A phenylalanine on a target helix, flanked by small alanines and lying near a methionine-bearing strand, gave this site its greasy character. The target was ArsD, a protein of the bacterial arsenical resistance operon, and the binder was a 70-residue minibinder.

Target sequence: MSETNSMIRLYYMPQSFPCGPGSSCCGPVGQSEEELREYVVQLESSLPGVKIQPIDMSQKLNLGRDLPAIKLLNTFGAAACPIFVLGGDVVSMGPPSIPELAHLLQERLAGAGTRSGEAVKA

Starting binder: SPLEEIIVRLLLSAGFSREEIEIVISFIRRRARRDGSRSEDEIFYYYLRSIVDYYGIRLYFSEEEEEEEQ

Predicted structure:
Amino acid sequence: MSETNSMIRLYYMPQSFPCGPGSSCCGPVGQSEEELREYVVQLESSLPGVKIQPIDMSQKLNLGRDLPAIKLLNTFGAAACPIFVLGGDVVSMGPPSIPELAHLLQERLAGAGTRSGEAVKA
Amino acid sequence: SPLEEIIVRLLLSAGFSREEIEIVISFIRRRARRDGSRSEDEIFYYYLRSIVDYYGIRLYFSEEEEEEEQ
Repeated sequence: MSETNSMIRLYYMPQSFPCGPGSSCCGPVGQSEEELREYVVQLESSLPGVKIQPIDMSQKLNLGRDLPAIKLLNTFGAAACPIFVLGGDVVSMGPPSIPELAHLLQERLAGAGTRSGEAVKA
Repeated sequence: SPLEEIIVRLLLSAGFSREEIEIVISFIRRRARRDGSRSEDEIFYYYLRSIVDYYGIRLYFSEEEEEEEQ
């Protein structure tokens, strides 16, 4: 049942309402559960063998594991979210549309085999 | 673009990899396209300020000698 798949971490900030729910004064900040579900469902559908793991950045994070995402959040704020990390490397932040993101991720997964050392060797 | 070059140099100095920097630049360009009300340069300037604000304390303290010249 459980097979080793490529794991992509999806770092997000939970949606909040700085002016209160239903306020027209300012909109929500962060990602809703529905937005996150769309990312997970559609990306896993488009990327066979990939598992998307959502990680709530408002909770306690592991500094060693999560550092790549933490530095982007600290530098660019909530606009950086959601941040996608594959194998410790950031692959997207504040991403494009889900189809474009899926294409980027497919290239990253395939490119690991295509770019193995050739950029160095010429 | 000179703003892009400055951002690249600052991020390299801050320890970002070249791959991370490409992702940041793509992110900024995407924000610029979606904004519609500001030019690409204005959006790059906004994020340059964010980078300087977060990392600039180190540069400021090491450069705290003399701004005056001639």

All structures and changes in binding described here were computational predictions, with none observed in an experiment.

The binder's second helix laid Ile23 along the target strand from Val90 to Met93, set Phe27 against target Phe76, and reached the following loop with Arg30. Its third helix met target Asn74, Thr75 and Phe76. Below, residues numbered up to 55 are the binder's, and higher numbers are the target's. Each candidate was compared with the reference, the best design so far, beginning with the starting binder.

## Candidate 1

Arg30His was predicted to bind worse. The arginine, on the second helix, had hydrogen-bonded to the target backbone at Met93 and Gly94 and rested on Pro95 and Pro96. Histidine only grazed Pro95, probably because it was too short to reach that backbone.

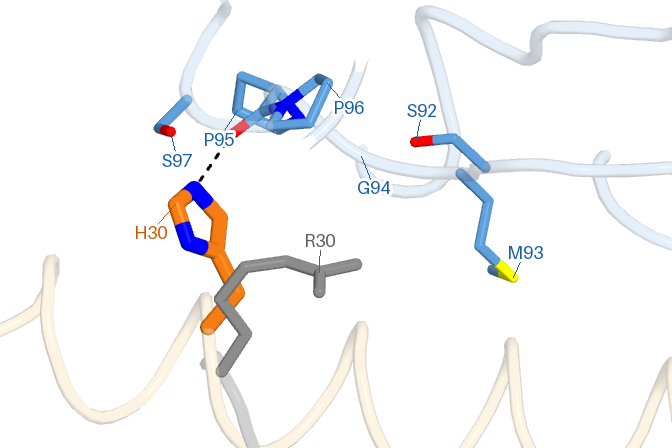
Arg30His beside target Met93 to Pro96, with the old side chain gray, the new one orange and target residues blue. The close-ups each come from a single predicted structure, whose polar contacts are dashed; only those that persist from model to model count as bonds in the text.

## Candidate 2

Phe27Tyr was also predicted to bind worse. Phenylalanine had nestled among target Phe76, Ala79, Ala80, Met93 and Gly94, whereas tyrosine kept only Met93 and Gly94. The added hydroxyl probably fitted poorly in this largely nonpolar hollow.

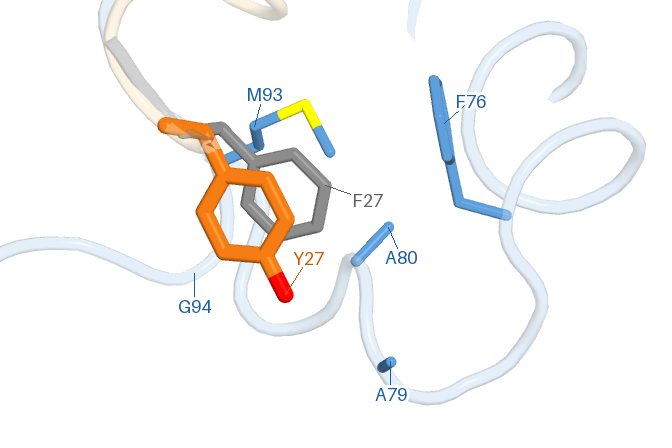
Phe27Tyr with target Phe76, Ala79, Ala80, Met93 and Gly94.

## Candidate 3

With Phe16Ile + Ile23Gln, the binder was predicted to bind far worse, and no reliable complex emerged. Phe16, in a loop, had lain against target Lys71 and Leu72, while Ile23 had covered the strand. Losing the ring or putting a polar amide on that strand could each have been costly.

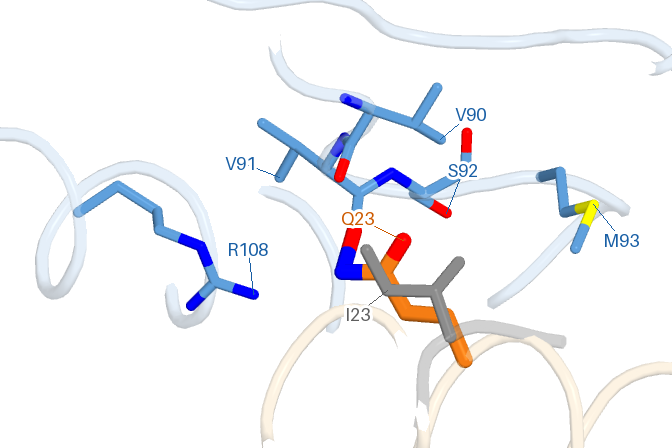
Ile23Gln with target Val90 to Met93 and Arg108.

## Candidate 4

Val24Ile left predicted binding about the same. The larger side chain on the second helix kept target Phe76 and added Leu72 and Met93, but the salt bridge from binder Glu20 to Lys71 disappeared. Gain and loss may have cancelled, and the mutation was not kept.

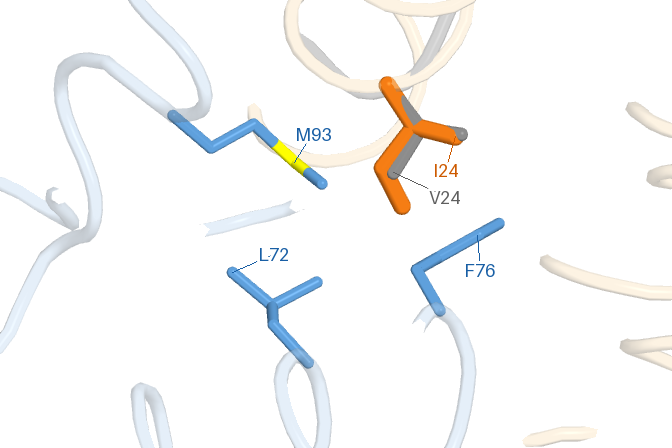
Val24Ile with target Leu72, Phe76 and Met93.

## Candidate 5

Arg30Pro was predicted to bind far worse and could not be placed with confidence. Proline could not reproduce arginine's hydrogen bonds to the target backbone and, lacking a backbone NH, probably disturbed the second helix too.

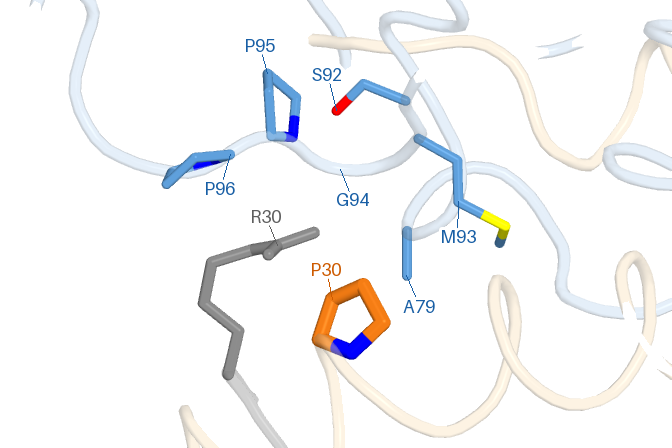
Arg30Pro, laid onto the earlier design's pose, with target Met93 to Pro96.

## Candidate 6

The pair Val24Tyr + Arg30Asn was expected to bind far worse, with no dependable pose. Tyrosine may have crowded the spot where valine met target Phe76, and asparagine probably fell short of the loop. Their effects could not be separated.

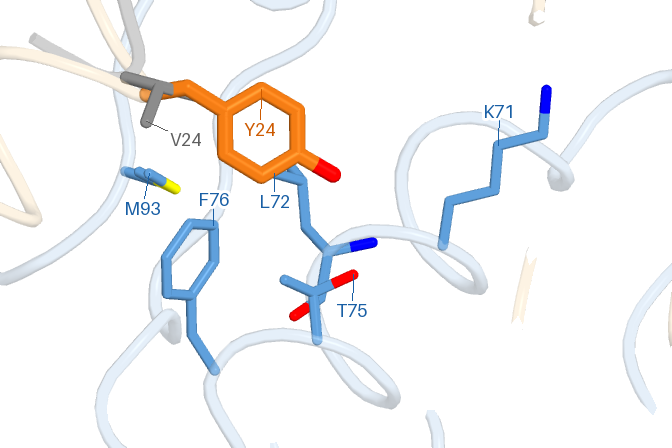
Val24Tyr with target Leu72, Thr75, Phe76 and Met93.

## Candidate 7

Phe27Gln was predicted to bind far worse, and its position on the target became uncertain. A flexible polar amide was presumably a poor replacement for the ring between target Phe76 and Met93.

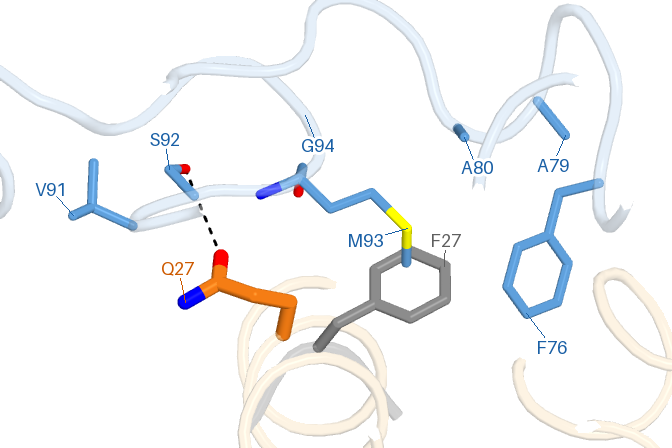
Phe27Gln with target Phe76, Ala79, Ala80, Met93 and Gly94.

## Candidate 8

Arg31Lys made no real difference to predicted binding. Both side chains, on the second helix, were positive and only brushed target Ala79, so little was at stake. Arginine stayed.

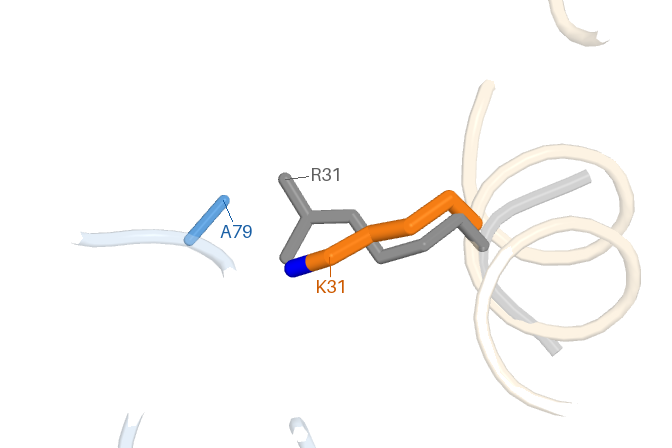
Arg31Lys beside target Ala79.

## Candidate 9

Glu20Met was predicted to bind about as well as the reference. This second-helix position traded its salt bridge with target Lys71 for nonpolar contact with Leu72 and Val90. Binder Arg34 gained a hydrogen bond to the Pro95 backbone, but Phe16 left Lys71 and Leu72, and Ile23 left Met93. The exchange appeared even, and glutamate was retained.

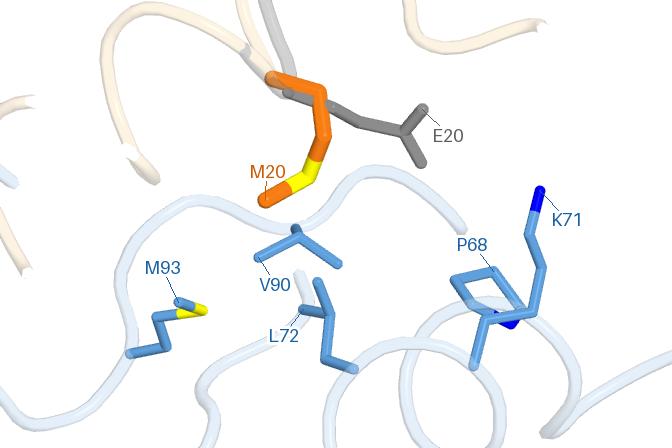
Glu20Met with target Lys71, Leu72, Val90 and Met93.

## Candidate 10

Together, Glu19Arg + Ile51Met were predicted to bind worse. On the second helix, Glu19 had scarcely reached target Arg108; arginine lay against it, bringing like charges close. On the third helix, methionine kept isoleucine's contact with Phe76 and added Thr75. Charge repulsion or methionine's flexibility might have outweighed the added contact.

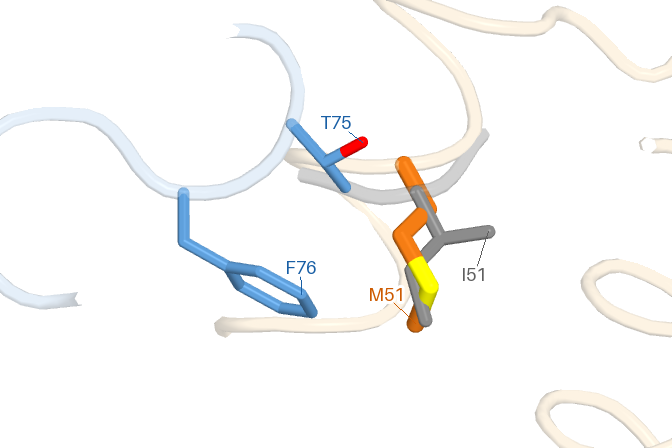
Ile51Met with target Thr75 and Phe76.

## Candidate 11

Phe16Tyr + Glu19Arg was predicted to bind better and became the reference. Tyrosine preserved the ring's contacts with target Lys71 and Leu72, Arg19 again lay against Arg108, and binder Arg34 gained a hydrogen bond to the Pro95 backbone. Arginines can stack their flat ends despite their shared charge, which may have made this pairing tolerable. Neither mutation was tested alone, so the credit belonged to the pair.

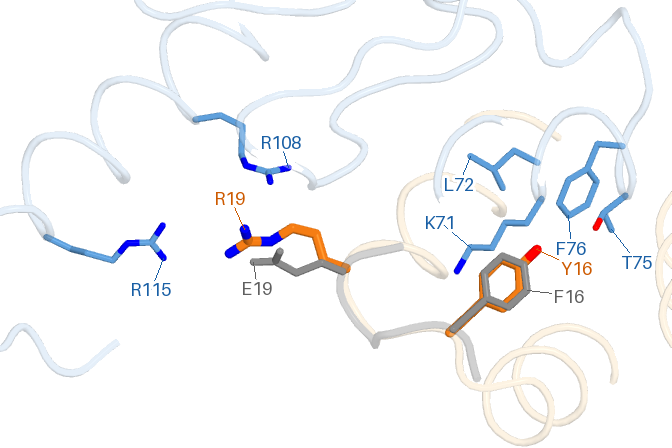
Phe16Tyr + Glu19Arg with target Lys71, Leu72 and Arg108.

## Candidate 12

Leu11Phe + Arg30Phe was predicted to bind far worse. On the first helix, Phe11 reached target Leu72 and Phe76, where leucine had only skimmed Phe76. Phe30, however, lost arginine's backbone hydrogen bonds and hardly met Pro95. Arg34 lost its bond too, and Glu20 approached the like-charged Asp89. Earlier results made position 30 the likelier cause, though this was not isolated.

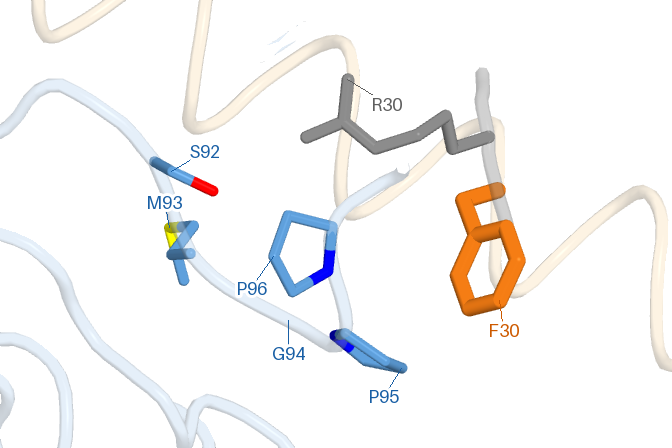
Arg30Phe with target Met93 to Pro96.

## Candidate 13

The Tyr54Gln design was predicted to bind better and took over as the reference, retaining Tyr16 and Arg19. Glutamine, on the third helix, touched target Asn74 and Thr75 as tyrosine had, and neighbouring Tyr55 regained the hydrogen bond to Thr75 seen at the start. A slimmer amide may have suited this polar edge and let its neighbour settle.

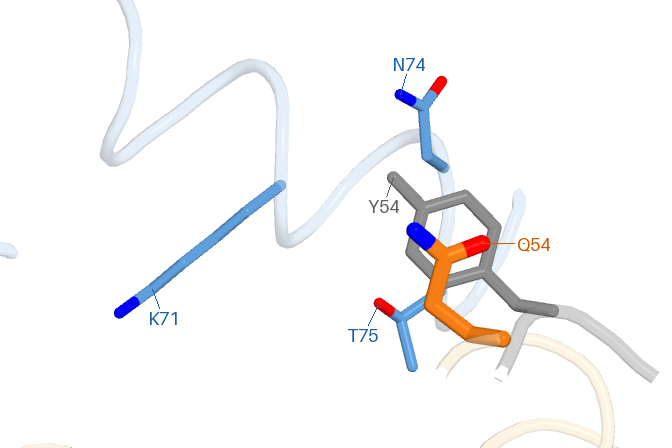
Tyr54Gln with target Lys71, Asn74 and Thr75.

## Candidate 14

For Ser26Arg + Phe27Gly, the prediction was far worse binding. Serine had made no steady contact, and Arg26 only just reached target Glu100. Glycine gave up the ring's packing, leaving a faint touch on Met93. The binder shifted, with Tyr16 gaining backbone hydrogen bonds while Arg30 lost its bond to Gly94. The emptied hollow was the likely cause.

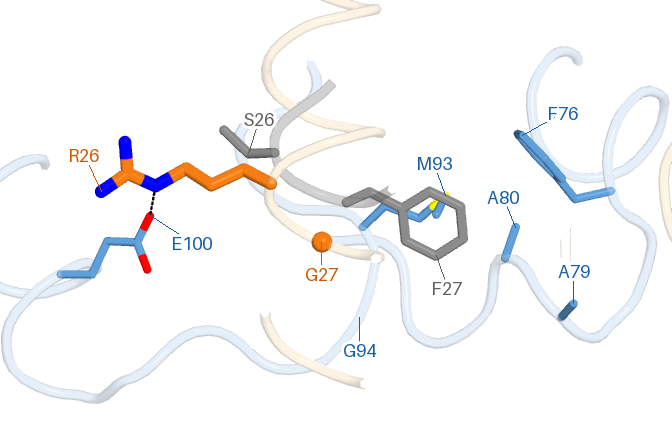
Ser26Arg + Phe27Gly with target Phe76, Ala79, Ala80, Met93 and Glu100.

## Candidate 15

Val24Ile, made on the current reference, was predicted to bind worse. Isoleucine again added target Leu72 to Phe76, and binder Glu20 again lost its salt bridge to Lys71. This time there was no Met93 contact, perhaps leaving too little compensation. A neutral mutation in one background thus became unfavourable in another.

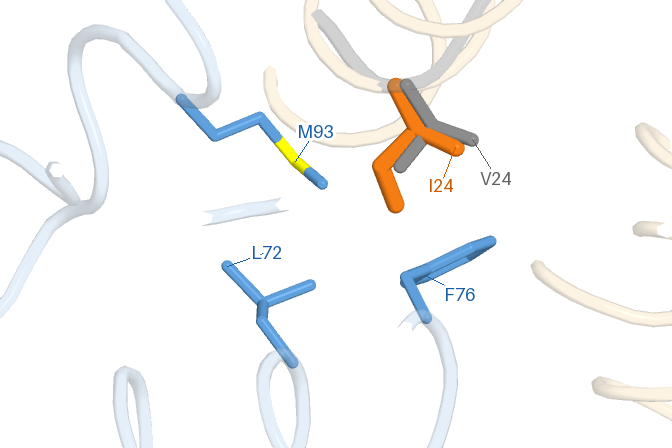
Val24Ile with target Leu72, Phe76 and Met93.

## Candidate 16

Ile7Met was predicted to bind far worse. Neither side chain, on the first helix, contacted the target steadily, and the only loss was binder Arg31's contact with Ala79. The contacts did not explain so large an effect; altered packing within the binder was one possibility.

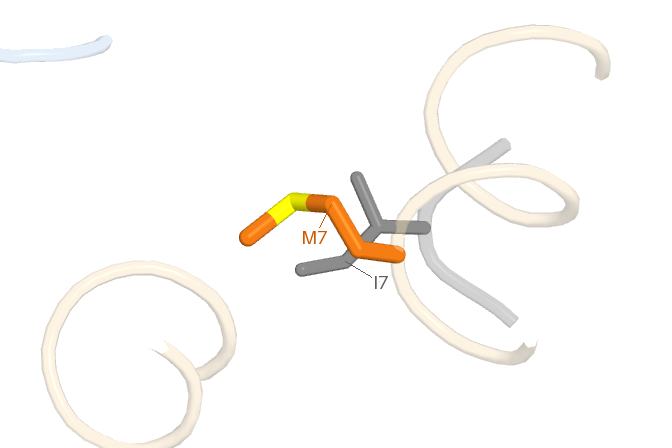
Ile7Met, with no target residue close enough to be drawn.

## Candidate 17

Tyr46Phe + Tyr55Phe, removing two hydroxyls from the third helix, was expected to bind far worse. Position 46 had no steady target contact either way, while position 55 lost its hydrogen bond to Thr75. Gln54 gained a bond to the Asn74 backbone, but Phe27 lost Ala80 and Arg31 lost Ala79. The Tyr55 hydroxyl plausibly mattered, although an internal role for Tyr46 could not be excluded.

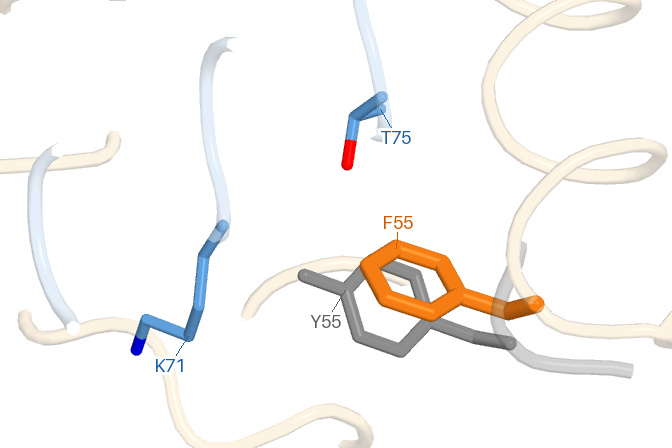
Tyr55Phe with target Lys71 and Thr75.

## Candidate 18

Phe27Met was predicted to bind worse. Methionine kept target Phe76, Met93 and Gly94 but missed Ala79 and Ala80. Binder Tyr16 picked up Phe76, while Arg34 lost its bond to Pro95. Being nonpolar was apparently not enough without the ring's breadth.

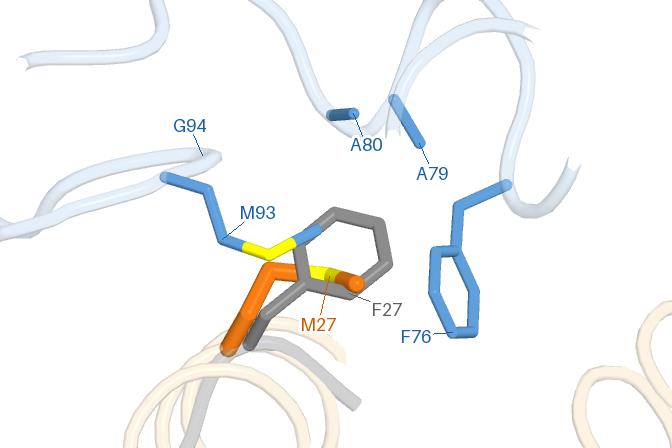
Phe27Met with target Phe76, Ala79, Ala80, Met93 and Gly94.

## Candidate 19

With Tyr47Leu, the design was predicted to bind far worse and had no trustworthy pose. The tyrosine, on the third helix, had rested against target Phe76. Leucine may have been too short to replace that aromatic contact, or may have supported the binder's fold less well.

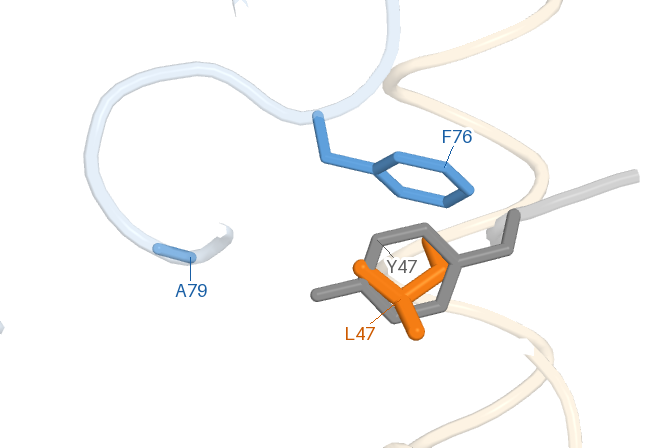
Tyr47Leu with target Phe76 and Ala79.

## The resulting design

The best design was candidate 13, carrying Phe16Tyr + Glu19Arg + Tyr54Gln. It had a confidently modelled interface and was predicted to bind far better than the starting binder.

Final binder: SPLEEIIVRLLLSAGYSRREIEIVISFIRRRARRDGSRSEDEIFYYYLRSIVDQYGIRLYFSEEEEEEEQ

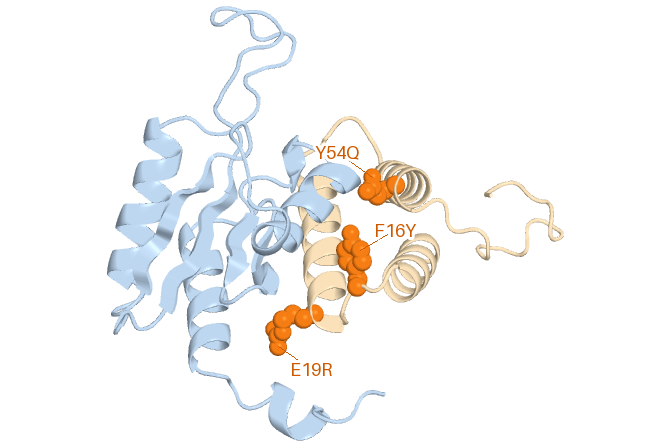
The whole final complex, with the target pale blue, the binder pale orange and side chains differing from the start as orange spheres.

The predictions favoured a nonpolar cluster around target Phe76, formed by binder Val24, Phe27, Tyr47 and Ile51, with Ile23 covering the adjacent strand. Position 27 preferred phenylalanine, which spanned the hollow from Ala79 and Ala80 to Met93. Position 30 preferred arginine, a long hydrogen-bond donor able to reach the backbone of Met93 and Gly94. At the edges, the models favoured Gln54 beside a hydroxyl-bearing Tyr55 at target Thr75 and, as a pair, Tyr16 near Lys71 with Arg19 against Arg108.

The changes to avoid, by these predictions, were smaller or more polar side chains at 27, loss of Arg30 or Tyr47, and extra bulk at 24. Even Ile7, away from the interface, appeared best left alone.